A binder for this site on a bacterial DUF3024 domain-containing protein faces a chemically mixed surface. Strands and loops place aromatic and aliphatic side chains beside charges of both signs and exposed backbone groups. Covering the greasy parts is generally favorable, but any polar group that loses its water in the process needs a new partner.

The target sequence is: MPLPPLVKQLAEKKLTAYCQGKIPSHLQNEIRLNFKFRGNTVTLLESRPAFDMPDTWVDIPVAQFRYDPDAKLWSLFWADRNSRWHPDMEIDPVKDFDRLLQEVERDPTGIYWG

The starting minibinder, 66 residues long, is: ARKLTKRERRRIRRFARNRRYERRFYANGPFMVPGFPPIASPADLNAFLDYLDALDDLEDALEDDD

This is the structural model for those sequences.
Amino acid sequence: MPLPPLVKQLAEKKLTAYCQGKIPSHLQNEIRLNFKFRGNTVTLLESRPAFDMPDTWVDIPVAQFRYDPDAKLWSLFWADRNSRWHPDMEIDPVKDFDRLLQEVERDPTGIYWG
Amino acid sequence: ARKLTKRERRRIRRFARNRRYERRFYANGPFMVPGFPPIASPADLNAFLDYLDALDDLEDALEDDD
Repeated sequence: MPLPPLVKQLAEKKLTAYCQGKIPSHLQNEIRLNFKFRGNTVTLLESRPAFDMPDTWVDIPVAQFRYDPDAKLWSLFWADRNSRWHPDMEIDPVKDFDRLLQEVERDPTGIYWG
Repeated sequence: ARKLTKRERRRIRRFARNRRYERRFYANGPFMVPGFPPIASPADLNAFLDYLDALDDLEDALEDDD
């Protein structure tokens, strides 16, 4: 089920600003932040050239934001090394997408950025 | 948000540690850890992280017996 258009537009604006602001422009050939929408979710990805195949960029999932359109709440998930998603038990679902993005940046356990 | 159990906090710290090693490898490539073979490939990384996870599983089992 796709995201409501206004909900998607707000999340896209926030993620675009976050991704552009976190990685300085002079590092764009070494590391990039991207995101992909799929259904009611958007996934934050970190991309780097493969160390053994530098023409190939590899994506590492960082965080996933899931929207419940009935509750009108966003939930935050983190990825293990097998690309399985787990709910972040330290933050409840919230209406304000920015609250979850701030939690990813705060990263108190290091589960998002290491 | 509810308070995490001791086991849940240890599990989160395990995953966070593994993410740090993954980033180290993807950012810098091969690296050395004392007492372990060189980590020179994704397969080497996974073997090392499996080893660390197995040690944590053993420690968790011993603590639960207390």

All structures and binding outcomes here are computational estimates, and none has been measured. The binder lays helix 1 across the site, while helix 2 meets target R81. Each design adds mutations to the incumbent, the best binder so far, and is compared with it. Target residues are labeled as such; all others belong to the binder.

## Design 1: R23F and P30Y

R23, on helix 1, forms a salt bridge with target E46, hydrogen bonds to the backbone of target Y112 and W113, and rests against that tryptophan. P30, in a loop, lies on target F51. This variant's predicted binding is far weaker than the incumbent's, and it has no reliable placement. Phenylalanine cannot replace arginine's polar bonds, a plausible cause, though P30Y may contribute.

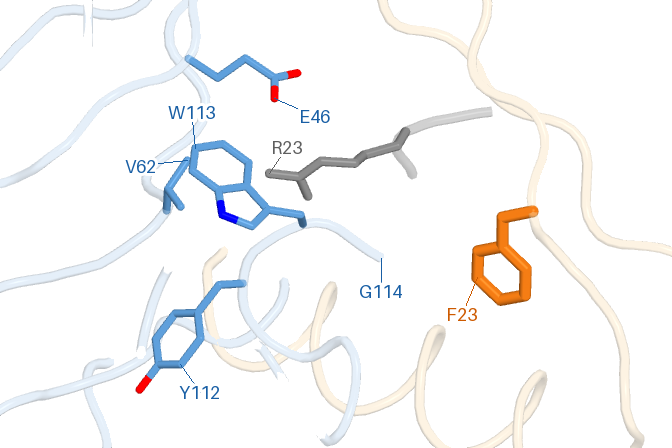
R23F is overlaid on the earlier pose, with the old side chain gray, the new one orange, and target E46, V62, Y112, W113 and G114 blue. Only one of the repeated predictions is pictured each time, with dashes for its possible hydrogen bonds; the text goes by what most predictions agree on, which may be fewer bonds.

## Design 2: R23K and F25K

R23 pairs with target E46 and bonds to nearby backbone, while F25, on helix 1, contacts target F51. These mutations are predicted to weaken the interaction. K23 keeps the salt bridge and the packing against target W113 but loses the backbone bonds, and K25 finds no lasting partner. Charge alone may not replace arginine's branched hydrogen-bonding head, although the lost aromatic contact could also matter.

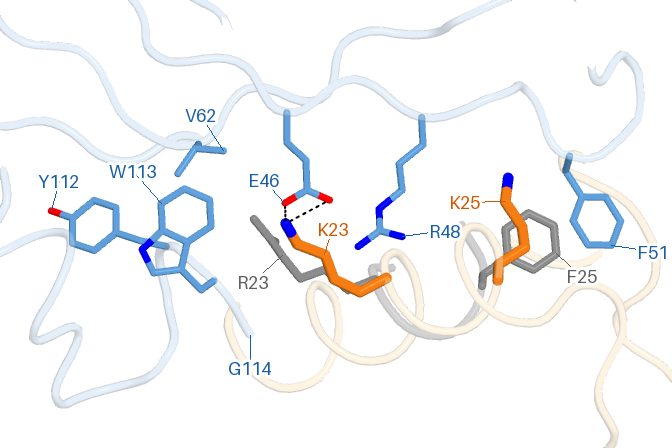
R23K and F25K are shown with target E46, F51, Y112 and W113.

## Design 3: R23M and A27L

R23 reaches target E46, and A27, a helical turn away, grazes target R48. In the modelling, this binder greatly underperforms the incumbent and settles into no clear position. Methionine offers length without charge or hydrogen-bond donors, which probably leaves the target's oxygens unpaired. The leucine's effect cannot be separated.

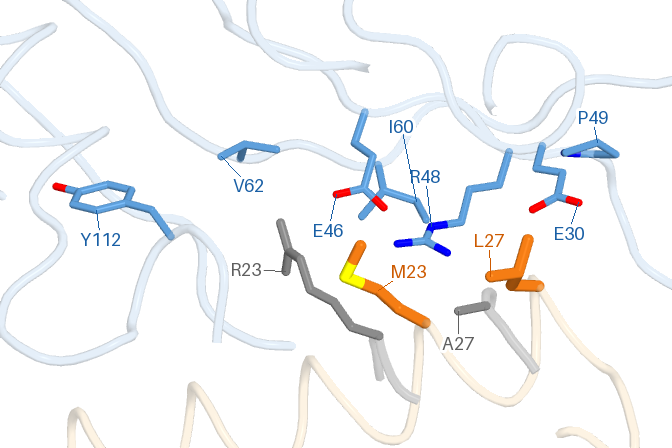
R23M and A27L appear near target E46, R48, I60 and Y112.

## Design 4: R2M and R23F

R2, in the opening loop, brushes target M89, while R23 engages target E46, Y112 and W113. The computed outcome is a large loss of binding, with no trustworthy complex. Since R2 is peripheral, suspicion falls mainly on losing the polar bonds of R23.

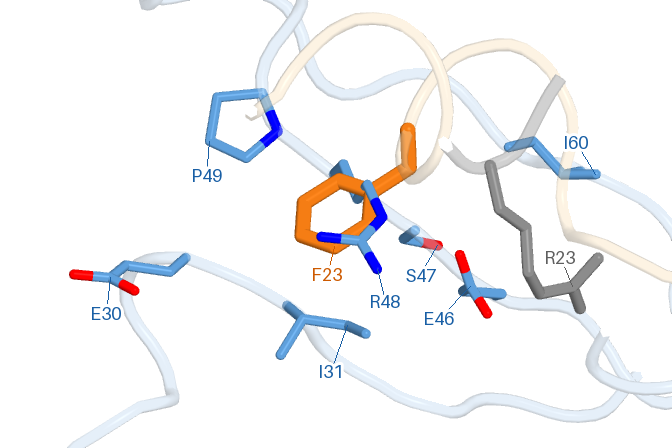
R23F is superimposed on the earlier pose among target I31, E46, R48 and I60.

## Design 5: R11E and A27V

On helix 1, R11 lightly touches target H86, and A27 does the same with target R48. Binding is expected to be much weaker than the incumbent's, and the arrangement of the chains is uncertain. Such faint original contacts do not explain so large an effect.

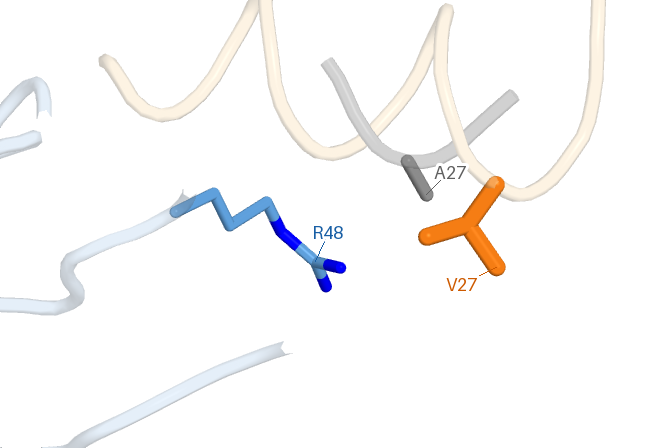
A27V is laid onto the earlier pose beside target R48.

## Design 6: R23I and D50Q

Both old residues form salt bridges, R23 with target E46 and D50, on helix 2, with target R81. The pair of mutations sharply weakens the predicted interaction, leaving no dependable binding mode. Neutralizing charge pairs on both helices is a likely reason, but neither mutation's share is known.

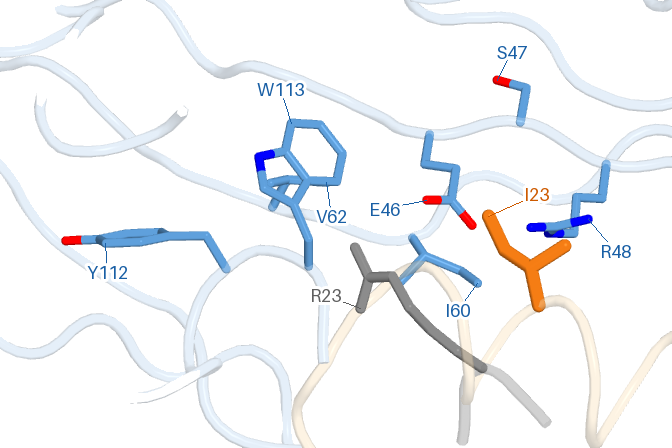
R23I is placed on the earlier pose with target E46, V62, Y112 and W113.

## Design 7: F15N and N18D

On helix 1, F15 lies against target W78 and D80, and N18 just reaches target R81. This binder is predicted to outperform the incumbent, so both mutations are carried forward.

N15 retains the old neighbors and adds target I111, while D18 forms a salt bridge with target R81. R11 replaces I12 against target W78. The gain comes even though A1 loses its bond to target D92, F25 loosens from target F51, and R17 approaches the like charge of target R81. The new charge pair may be responsible, or a small amide may suit the acidic target D80 better than a ring does.

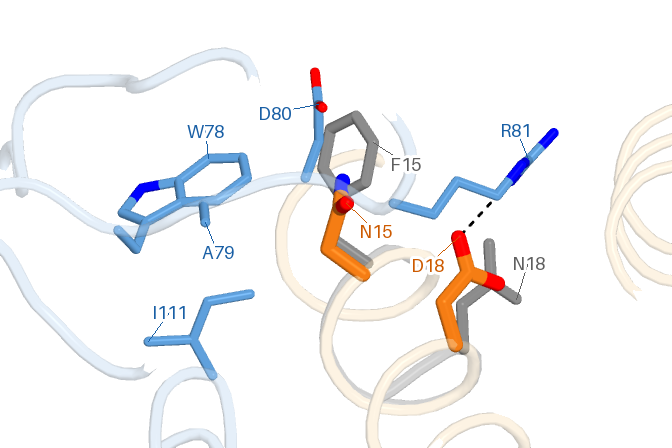
F15N and N18D are shown with target W78, A79, D80, R81 and I111.

## Design 8: P30W and D50W

P30 rests on target F51, and D50 pairs with target R81. The outcome is a large loss of predicted binding. W30 makes no persistent contact, and W50 only skims target R81. The bulky rings apparently give up a packing contact and a salt bridge for little in return.

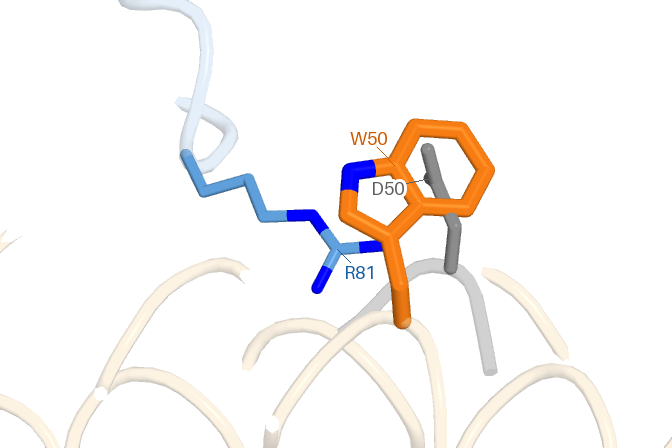
D50W appears beside target R81.

## Design 9: R2F and L49D

R2 has a glancing contact with target M89, while L49, on helix 2, presses against target R81. Modelled binding is far weaker than the incumbent's, with no convincing placement. An acid near arginine sounds attractive, but leucine may supply useful nonpolar packing, and aspartate is a poor helix former. R2F could also contribute.

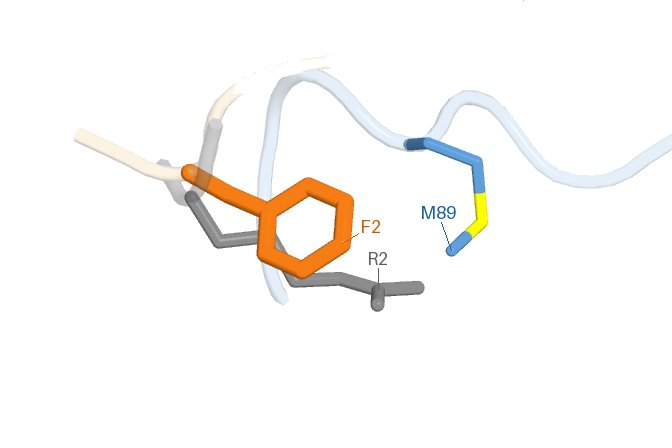
R2F is shown next to target M89.

## Design 10: D18T and R20A

D18 forms a salt bridge with target R81, and R20, also on helix 1, lies against target G114. These mutations are expected to weaken the interaction greatly, and the binder's position becomes unclear. Threonine removes the charge and alanine removes the reach, so either lost contact could be responsible.

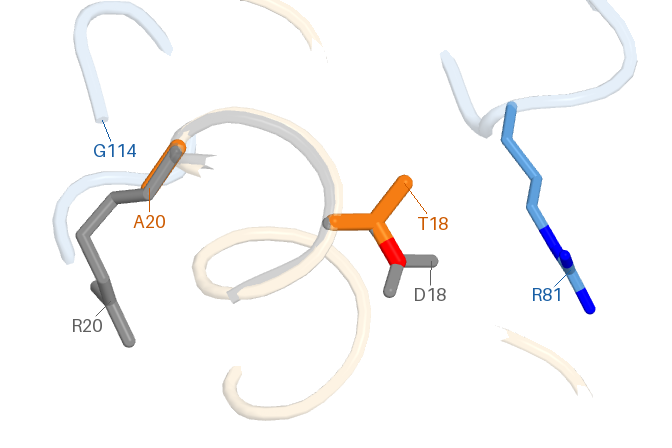
D18T and R20A are drawn with target R81 and G114.

## Design 11: P30I and N46Y

P30 contacts target F51, and N46, on helix 2, sits at the fringe of target R81 and N82. By prediction, this binder underperforms the incumbent. I30 keeps the contact with target F51, F25 regains it, and Y46 packs against target R81. These apparently favorable contacts do not account for the decline.

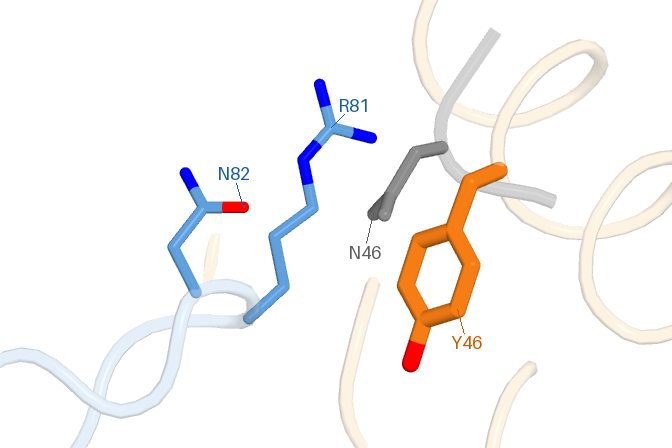
N46Y appears with target R81 and N82.

## Design 12: N15Q and E22Q

N15 sits against target W78, D80 and I111, while E22, further along helix 1, hardly meets target R81. The computed outcome is a gain in binding, and this design becomes the incumbent.

Q15 packs against target W78 and I111 and hydrogen bonds to the backbone of target A79 and I111. Q22 lies on target I60. R19 gains packing against target Y112 and W113, along with a bond to the backbone of that tyrosine, which R23 releases. Glutamine's extra methylene plausibly brings the amide at position 15 within reach of the backbone, but E22Q may share the credit.

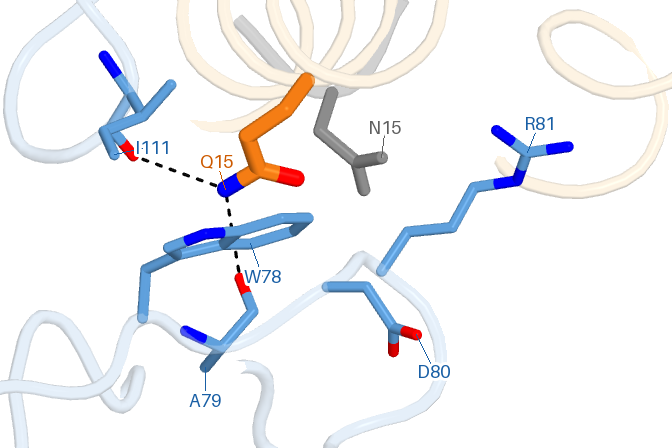
N15Q is shown among target W78, A79, D80, R81 and I111.

## Design 13: Q15F and A16L

Q15 bonds to the backbone of target A79 and I111, and its neighbor A16 fits against target G110. Predicted binding is much weaker than the incumbent's, and no reliable complex emerges. Phenylalanine forfeits the amide's bonds, yet the starting design accommodates it, so crowding by L16 may be an important part of the loss.

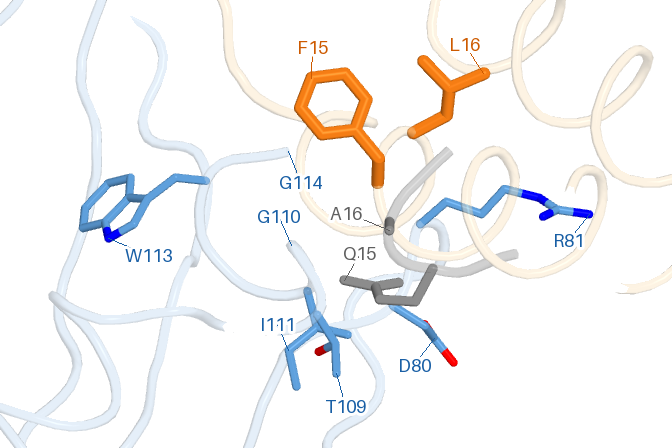
Q15F and A16L are overlaid on the earlier pose near target D80, T109, G110 and I111.

## Design 14: R19N and R23F

R19, on helix 1, hydrogen bonds to the backbone of target P61, A79, I111 and Y112, while R23 holds target E46 and W113. The mutations severely weaken the modelled interaction and leave the placement unresolved. Asparagine is probably too short to span the R19 network, although every earlier design containing R23F also fares very poorly.

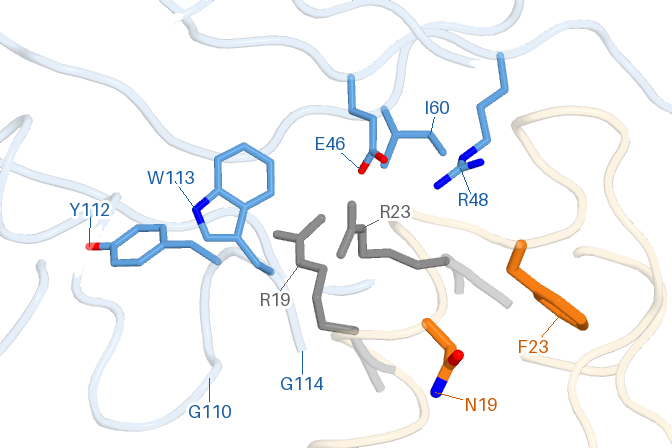
R19N and R23F are set on the earlier pose with target E46, Y112, W113 and G114.

## Design 15: A16E and F25D

A16 contacts target G110, and F25 now only brushes target F51. This binder is computed to fall far below the incumbent, without a well-defined pose. Both mutations put acids in place of nonpolar residues, which may impose a cost in shedding water or disturb helix 1.

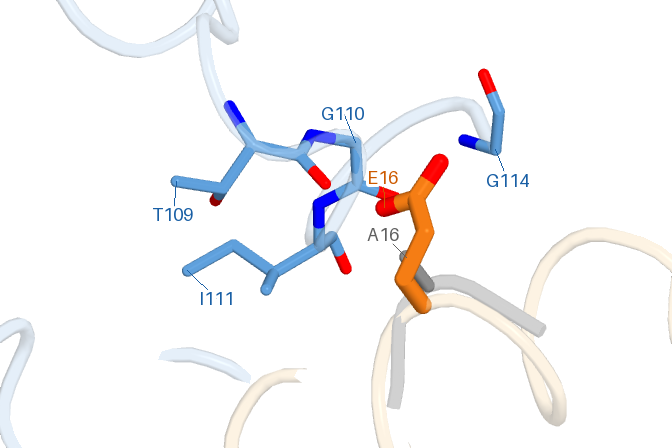
A16E is laid onto the earlier pose beside target T109, G110, I111 and G114.

## Design 16: E8Q and A16E

E8, early in helix 1, grazes target M89, and A16 rests on target G110. The predicted outcome is a loss of binding. Both new residues keep those contacts, but R19 stops packing against target W113 and gains a bond to the backbone of target V62, while Q22 leaves target I60. The larger glutamate may nudge the helix. Because A16E fits here, it probably does not explain the larger loss in design 15 by itself.

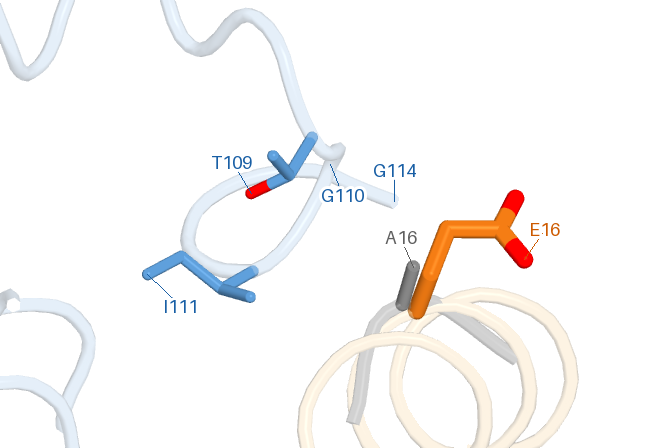
A16E is shown with target T109, G110, I111 and G114.

## Design 17: L49D and D53G

On helix 2, L49 packs against target R81 and D53 forms a salt bridge with it. Binding is predicted to be far weaker than the incumbent's. D49 still touches that arginine without forming a salt bridge, and G53 has no stable contact. The binder shifts: its opening loop gains contacts with target M89, I91 and D92, while Q15 loses its backbone bonds and R11 leaves target W78. This suggests that helix 2 helps position helix 1.

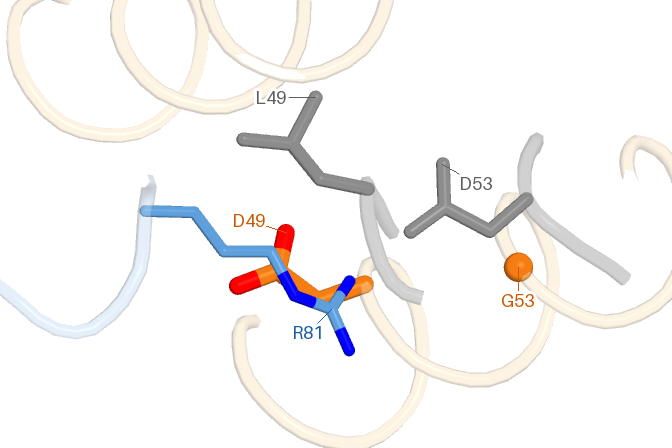
L49D and D53G appear around target R81.

## Design 18: R23Y and G29V

R23 pairs with target E46 and bonds to the backbone of target W113, while loop residue G29 lies at the edge of target F51. These mutations greatly weaken the expected interaction, and the binder cannot be placed with confidence. Tyrosine's hydroxyl probably cannot stand in for a charged guanidinium group, and valine may also restrict the loop.

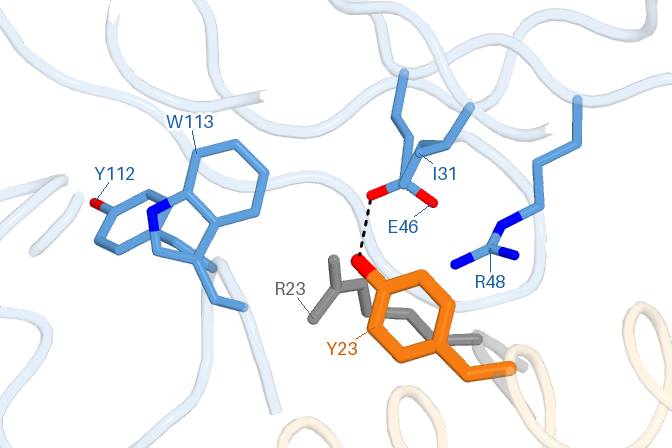
R23Y is superimposed on the earlier pose with target I31, E46, R48, Y112 and W113.

## What the target asks of a binder

The best binder is design 12, which carries F15Q, N18D and E22Q relative to the start. It is predicted to bind far better than the starting design, and its interface is modelled with confidence.

Its sequence is: ARKLTKRERRRIRRQARDRRYQRRFYANGPFMVPGFPPIASPADLNAFLDYLDALDDLEDALEDDD

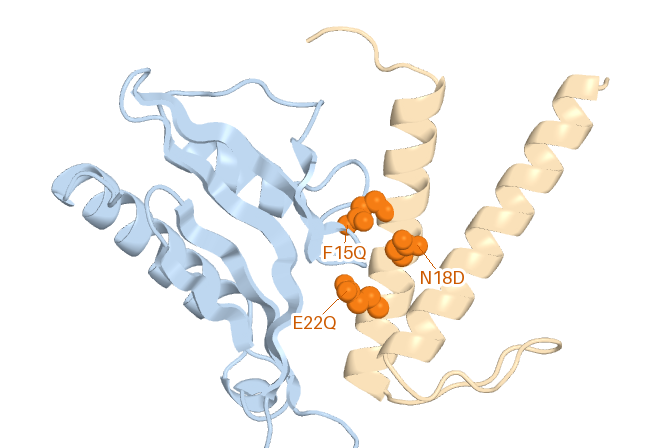
The whole final complex shows the target in pale blue, the binder in pale orange, and side chains that differ from the start as orange spheres.

The predictions favor a helix 1 whose long polar side chains reach the target's backbone while packing against its hydrophobic residues. Glutamine at 15 serves target W78, A79 and I111. Arginine at 19 bonds to the backbone of target P61, A79, I111 and Y112, and arginine at 23 joins target E46 to W113. Around these, the favored design keeps a small alanine at 16 against target G110, R20 on target G114, Q22 and Y26 on target I60, and P30 on target F51. Target R81 is best met by acids at 18, 50 and 53, with leucine at 49 for packing.

The predictions disfavor replacing R23, particularly with an uncharged residue, as well as enlarging A16, stripping partners from target R81, and adding bulk at position 30. Since every design changes a pair of residues, these preferences for individual positions remain inferences.